# Designing a minibinder against RuvC

The starting design is a 63-residue minibinder that lays a helix and a strand against the gammaproteobacterial crossover junction endodeoxyribonuclease RuvC.

Target: MAIILGIDPGSRITGYGVIRQQGRQLIYLGSGCIRTQADDLPTRLQRIYAGVTEIITQYRPDSFAIEQVFMAKNADSALKLGQARGVAILAAVNNQLPVFEYVARQVKQPFVGTGAAEKKQVQHMLFSY

Starting binder: MFSKEEAREMAIFLARLLLAVDEEKVTELTISIPDEDGNTVYFRYRGDGSNNPENIDVEEIEQ

Predicted structure:
Amino acid sequence: MAIILGIDPGSRITGYGVIRQQGRQLIYLGSGCIRTQADDLPTRLQRIYAGVTEIITQYRPDSFAIEQVFMAKNADSALKLGQARGVAILAAVNNQLPVFEYVARQVKQPFVGTGAAEKKQVQHMLFSY
Amino acid sequence: MFSKEEAREMAIFLARLLLAVDEEKVTELTISIPDEDGNTVYFRYRGDGSNNPENIDVEEIEQ
């Protein structure tokens, strides 16, 4: 029985999903996005790190999986994505989680639901008191 | 909460997560997703044991 956290990194929107495995059953535990409002990359990276850390604290996963990067269309986008990935991975490593990679090219953004079901977003908690 | 279409795509994503961390060949999984009405929708993944993430598909089932 294990809890798995999956991360789809992005510099402005980082998606996540959490499941529990019980034998041959996968149970959805939660999903959402880490959204940033900051204009500068360093602040966005800080919020990604803090958001992933908060998700880890909330769900106490046993494993961390992050989307593979297959394409670098231009150097600037590749660098920013790599930085976001690195920060998310660091949050997992700092919490003693094994890190895995997955392929998600055929998924049409499963993290973003219809909106109403994602009332508690990590970025909202960062701005409250 | 997910529409039917969103729930299917989430089930595929969650199956993909398991395949990334599980070293054993996986031939069948049942995936539970909450829908927009608060009910649980169930999906089944059946694999050939290759754990190929590019060929993952699921079918809605009744539990």

The binder's helix presents Met10, Phe13, Leu14, Leu17, Leu18 and Val21 to a largely hydrophobic surface that includes target Ile4, Ile19, Tyr28, Phe100 and Tyr102. Beside it, binder Thr30 and Ser32 form backbone hydrogen bonds with target Arg24, Leu26 and Tyr28.

All structures here are modeled, and every statement about binding is a prediction drawn from them, not a measurement. Each round changes the binder and compares the result with the working design, the best so far.

## The helix face and neighboring strand

Round 1 combines F2Y, A20G, L29W and I33V, for a large predicted loss. No reliable pose emerges. Previously, Phe2 rests on target Tyr28, Ala20 on target Tyr102, and Leu29 on target Arg24 and Leu26, while Ile33 grazes target Tyr28. Glycine may loosen the helix and tryptophan may crowd the strand pairing, but their effects cannot be separated.

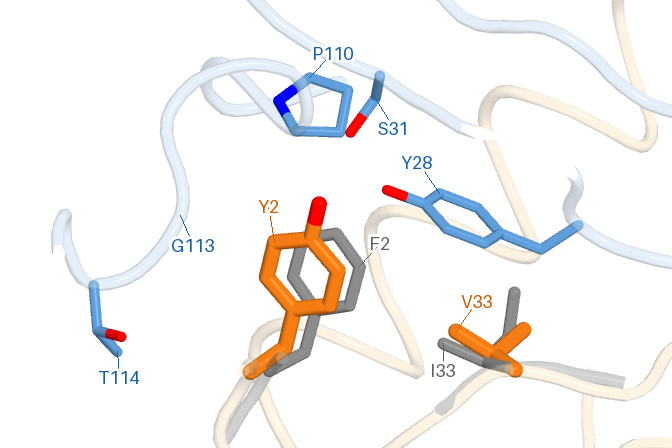
F2Y and I33V laid onto the earlier pose near target Tyr28 and Gly113, with old side chains gray, new ones orange and target residues blue. The close-ups each come from a single predicted structure, whose polar contacts are dashed; the text goes by what most predictions agree on, which may be fewer bonds.

Round 2, E9R with L18Y, ranks higher and becomes the working design. Tyr18 keeps leucine's contacts with target Gln21 and Leu26 and also reaches target Ile4, as binder Leu17 now does. Position 9 merely trades a glancing contact with target Pro110 for one with Tyr129. Fuller packing by the ring is a plausible explanation, though neither change is tested alone.

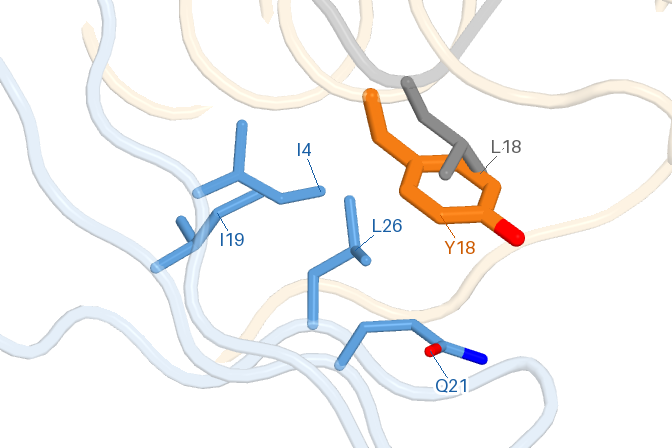
L18Y beside target Ile4, Ile19, Gln21 and Leu26.

In round 3, E5A, Y18A, I31V and P53I together are expected to hurt. The binder sits differently: Ala5 finds target Tyr102, Ala18 moves to target Gly32, Val31 leaves target Leu26 for Val112, and Ile53 loses proline's contacts with target Val103 and Ala104. Shrinking two side chains that cover target Leu26 may weaken the original arrangement.

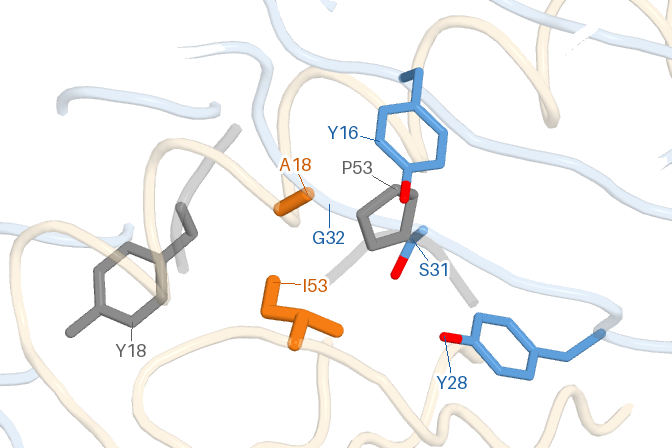
Y18A and P53I near target Tyr28, Ser31 and Gly32, with the old binder laid onto the new pose.

Round 4 tries R9E, L17P, K25D and P53I, a set predicted to be very damaging. Leu17 covers target Ile4, Leu5, Gly6, Ile19 and Ala65, whereas Pro17 meets only target Gly6 and Tyr102. Ile53 just brushes target Ala104, and Glu9 and Asp25 make no lasting contact. Proline is the likeliest culprit, since it cannot donate the backbone hydrogen bond a helix needs.

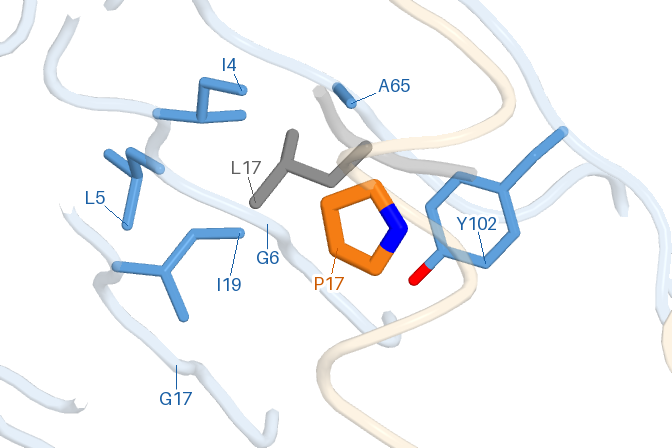
L17P among target Ile4, Gly6, Ile19, Ala65 and Tyr102.

## Helix positions 12 to 14 and strand position 28

Round 5's I12V is predicted to be tolerated, leaving the working design in place. The shorter side chain loses target Tyr129, while binder Arg16 picks up target Arg105. The contact at position 12 appears dispensable.

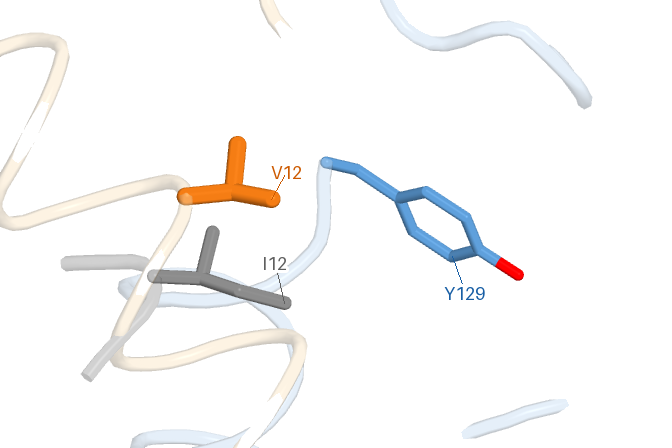
I12V beside target Tyr129.

E28M, in round 6, ranks lower. Glutamate and methionine both only skim target Arg24, so the contacts do not explain the drop.

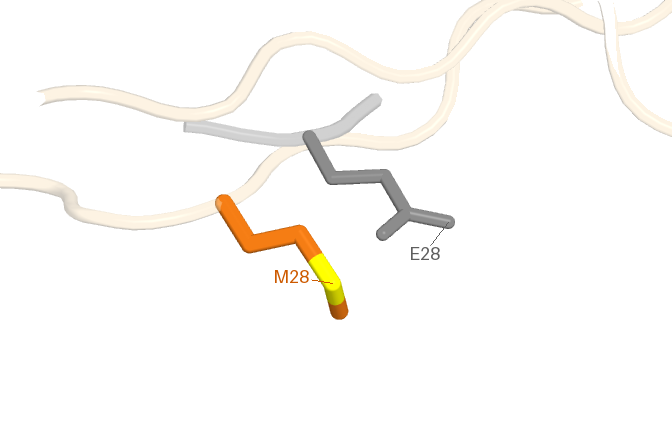
E28M, with no target residue near enough to draw.

Round 7 pairs I12K with F13L and ranks about level, so neither is kept. Lys12 lets go of target Tyr129, and as the pose shifts, position 13 moves from target Tyr102 to Pro110 and Phe111. Leucine apparently finds a comparable hydrophobic resting place.

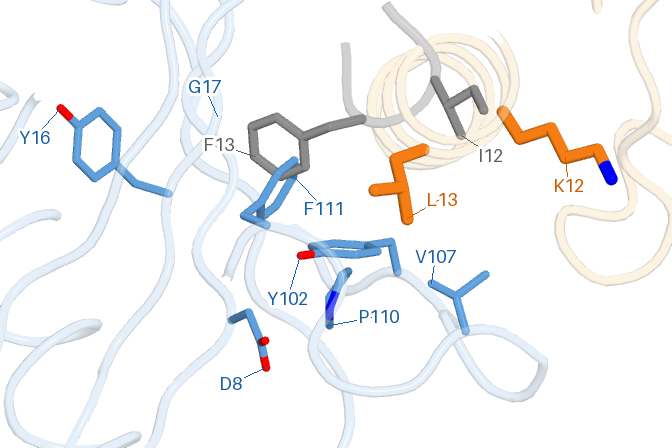
F13L and I12K near target Tyr102, Pro110 and Phe111.

Round 8 makes the single change L14M, a predicted gain that is carried forward. Met14 retains target Ile19 and Tyr28 and adds Leu26 and Ile27. Its longer, unbranched, flexible side chain probably fills the space beside the paired strands better while staying nonpolar.

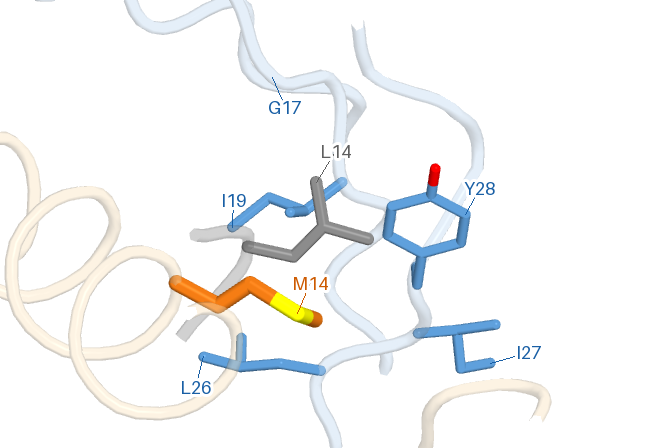
L14M against target Ile19, Leu26, Ile27 and Tyr28.

## The center of the helix

Round 9, A20P plus I33R, ranks far lower, and the model cannot place the binder with confidence. Ala20 had rested on target Tyr102, with Ile33 only grazing target Tyr28. Proline could distort the helix, and arginine could disrupt the binder's own packing around the strand.

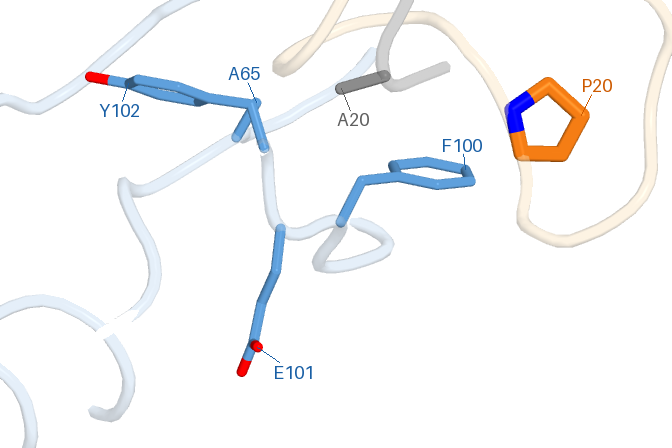
A20P laid onto the earlier pose near target Ala65, Phe100 and Tyr102.

Round 10 brings K4R, L17A, D22S and S50T, which together are expected to help, and all join the working design. Positions 4, 22 and 50 have no persistent target contact before or after. Ala17 only lightly touches target Ile4, Gly6, Ile19 and Ala65, where leucine packed.

The pose shifts: binder Phe13 leaves target Tyr102 and gains Ile7, while Pro53 reaches target Tyr102. Binder Arg16 gains target Ala104 but loses a salt bridge to target Glu67 and a hydrogen bond to the Val103 backbone. A smaller residue at 17 may let the helix settle differently, although the credit belongs to the whole set.

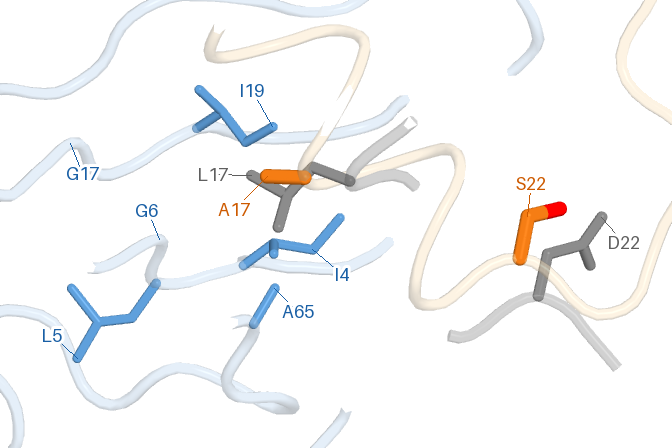
L17A and D22S, with target Ile4, Gly6, Ile19 and Ala65.

With M14R, round 11 produces a large predicted loss and no dependable pose. Methionine had been lying among target Ile19, Leu26, Ile27 and Tyr28. Arginine also has reach, but burying its charge among those nonpolar groups is probably too costly.

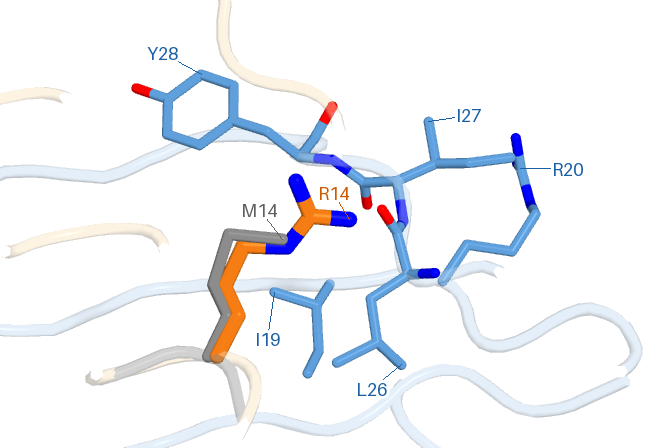
M14R laid onto the earlier pose by target Ile19, Leu26, Ile27 and Tyr28.

## The rim and position 18

Round 12's R9K and E28L are predicted to be neutral and are not adopted. Position 9 swaps a faint contact with target Met125 for packing on Gln109. Glu28 forms a salt bridge with target Arg24 in the working design, and leucine gives that up. Either the bridge matters little or Lys9 compensates.

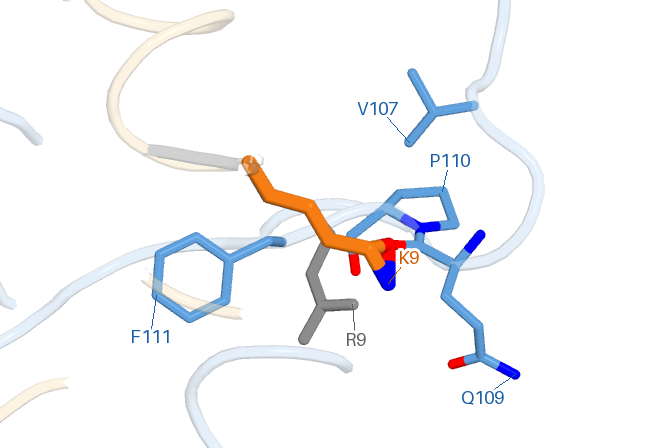
R9K near target Gln109, Pro110 and Phe111, with the old binder laid onto the new pose.

Y18R is predicted to be damaging in round 13. Arginine still packs on target Ile4, Gln21 and Leu26, and even hydrogen bonds to Gln21. That bond apparently does not repay replacing an aromatic ring with a charged, flexible chain beside hydrophobic residues.

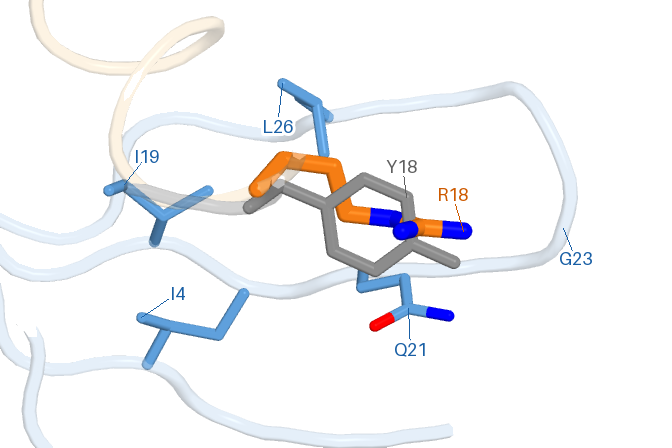
Y18R next to target Ile4, Gln21 and Leu26.

Round 14 combines R9M and I56W and ranks lower. Met9 brushes target Met125 just as arginine does, and position 56 stays off the target. Elsewhere, binder Phe13 loses target Ile7 and Pro53 loses target Tyr102, suggesting an indirect disturbance from either change.

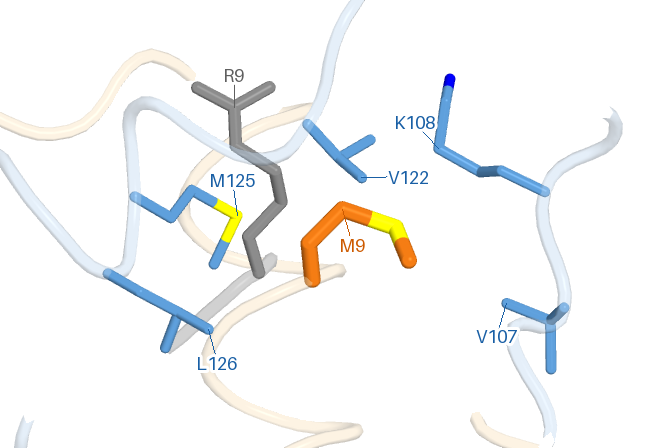
R9M near target Val122, Met125 and Leu126.

## The N-terminus and the helix face

M1N, in round 15, leaves the ranking essentially unchanged and is set aside. Neither residue holds a contact with the target, as is common at a chain end.

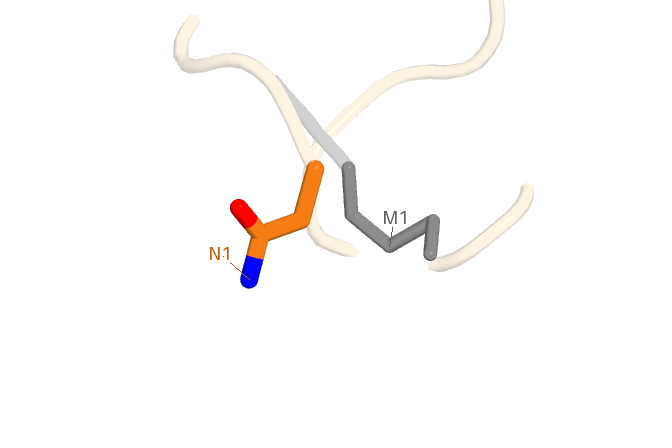
M1N, with no target residue close enough to show.

Round 16 tests R9A with A17T, which are predicted to be tolerated but are not retained. Ala9 grazes target Pro110 instead of Met125, and Thr17 packs on target Ile4 and Ile19, which alanine only skims. Position 17 seems to have room for a little more than a methyl group.

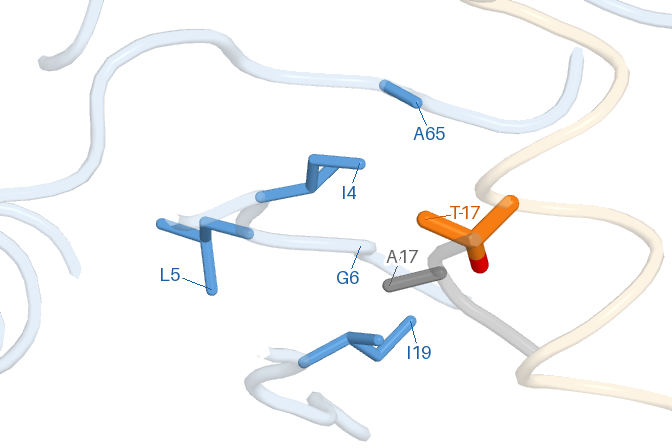
A17T among target Ile4, Gly6, Ile19 and Ala65.

In round 17, F13H, Y18F, I31Y and P34L are expected to hurt badly, and no convincing pose is found. All alter packing residues: Phe13 on target Gly6 and Ile7, Tyr18 on target Ile4, Gln21 and Leu26, Ile31 on target Leu26, and Pro34 on target Tyr28. Histidine's polarity or the bulk of Tyr31 could be responsible, and the mild Y18F cannot be judged separately.

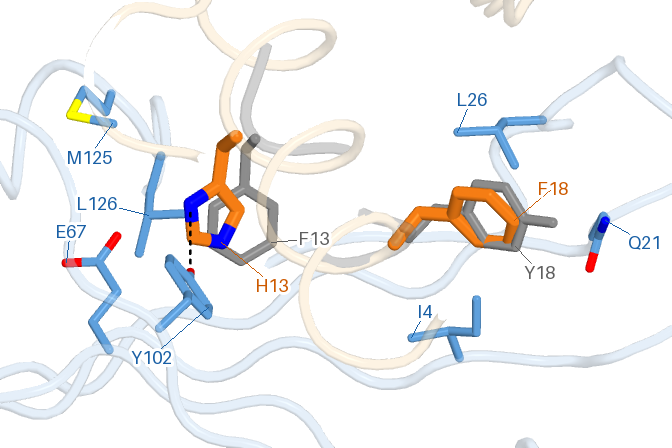
F13H and Y18F, with target Ile4, Gln21, Leu26 and Tyr102.

## The complete interface

The best design is the one from round 10, carrying K4R, E9R, L14M, L17A, L18Y, D22S and S50T. It ranks far higher than the start, with a confidently predicted interface.

Final binder: MFSREEARRMAIFMARAYLAVSEEKVTELTISIPDEDGNTVYFRYRGDGTNNPENIDVEEIEQ

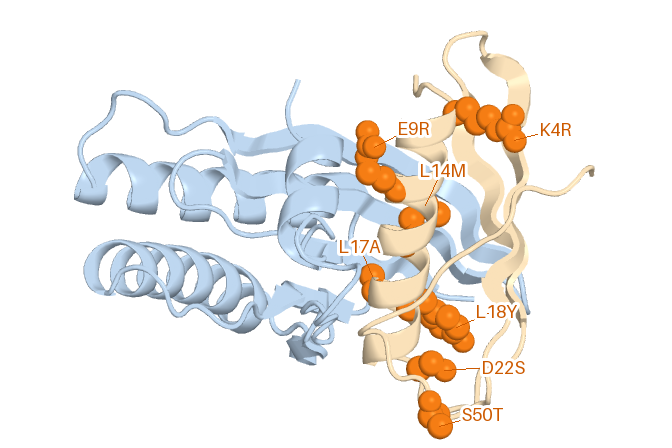
The final complex, with the target pale blue, the binder pale orange and side chains that differ from the start as orange spheres.

The predictions favor a hydrophobic helix face beside a paired strand. Binder position 14 does best with flexible, nonpolar methionine against target Ile19, Leu26, Ile27 and Tyr28. Position 18 favors tyrosine over arginine across target Ile4, Gln21 and Leu26, and position 17 accepts a small alanine or threonine. Nonpolar Met10, Phe13, Ala20 and Val21 complete the face, with binder Arg16 packing on target Tyr102 and Ala104.

On the binder's strand, the favored designs preserve the backbone pairing of Thr30 and Ser32, with Leu29 and Ile31 covering target Leu26 and Pro34 on target Tyr28. Binder Glu28 and Glu54 form salt bridges with target Arg24 and Arg105, though neither bridge is shown to be essential. Binder positions 1, 9 and 12 look more forgiving.

The clearest thing to avoid is arginine at 14 or 18. Proline or glycine within the helix, and bulky aromatics at 29 or 31, also accompany large predicted losses, though only in combination with other changes.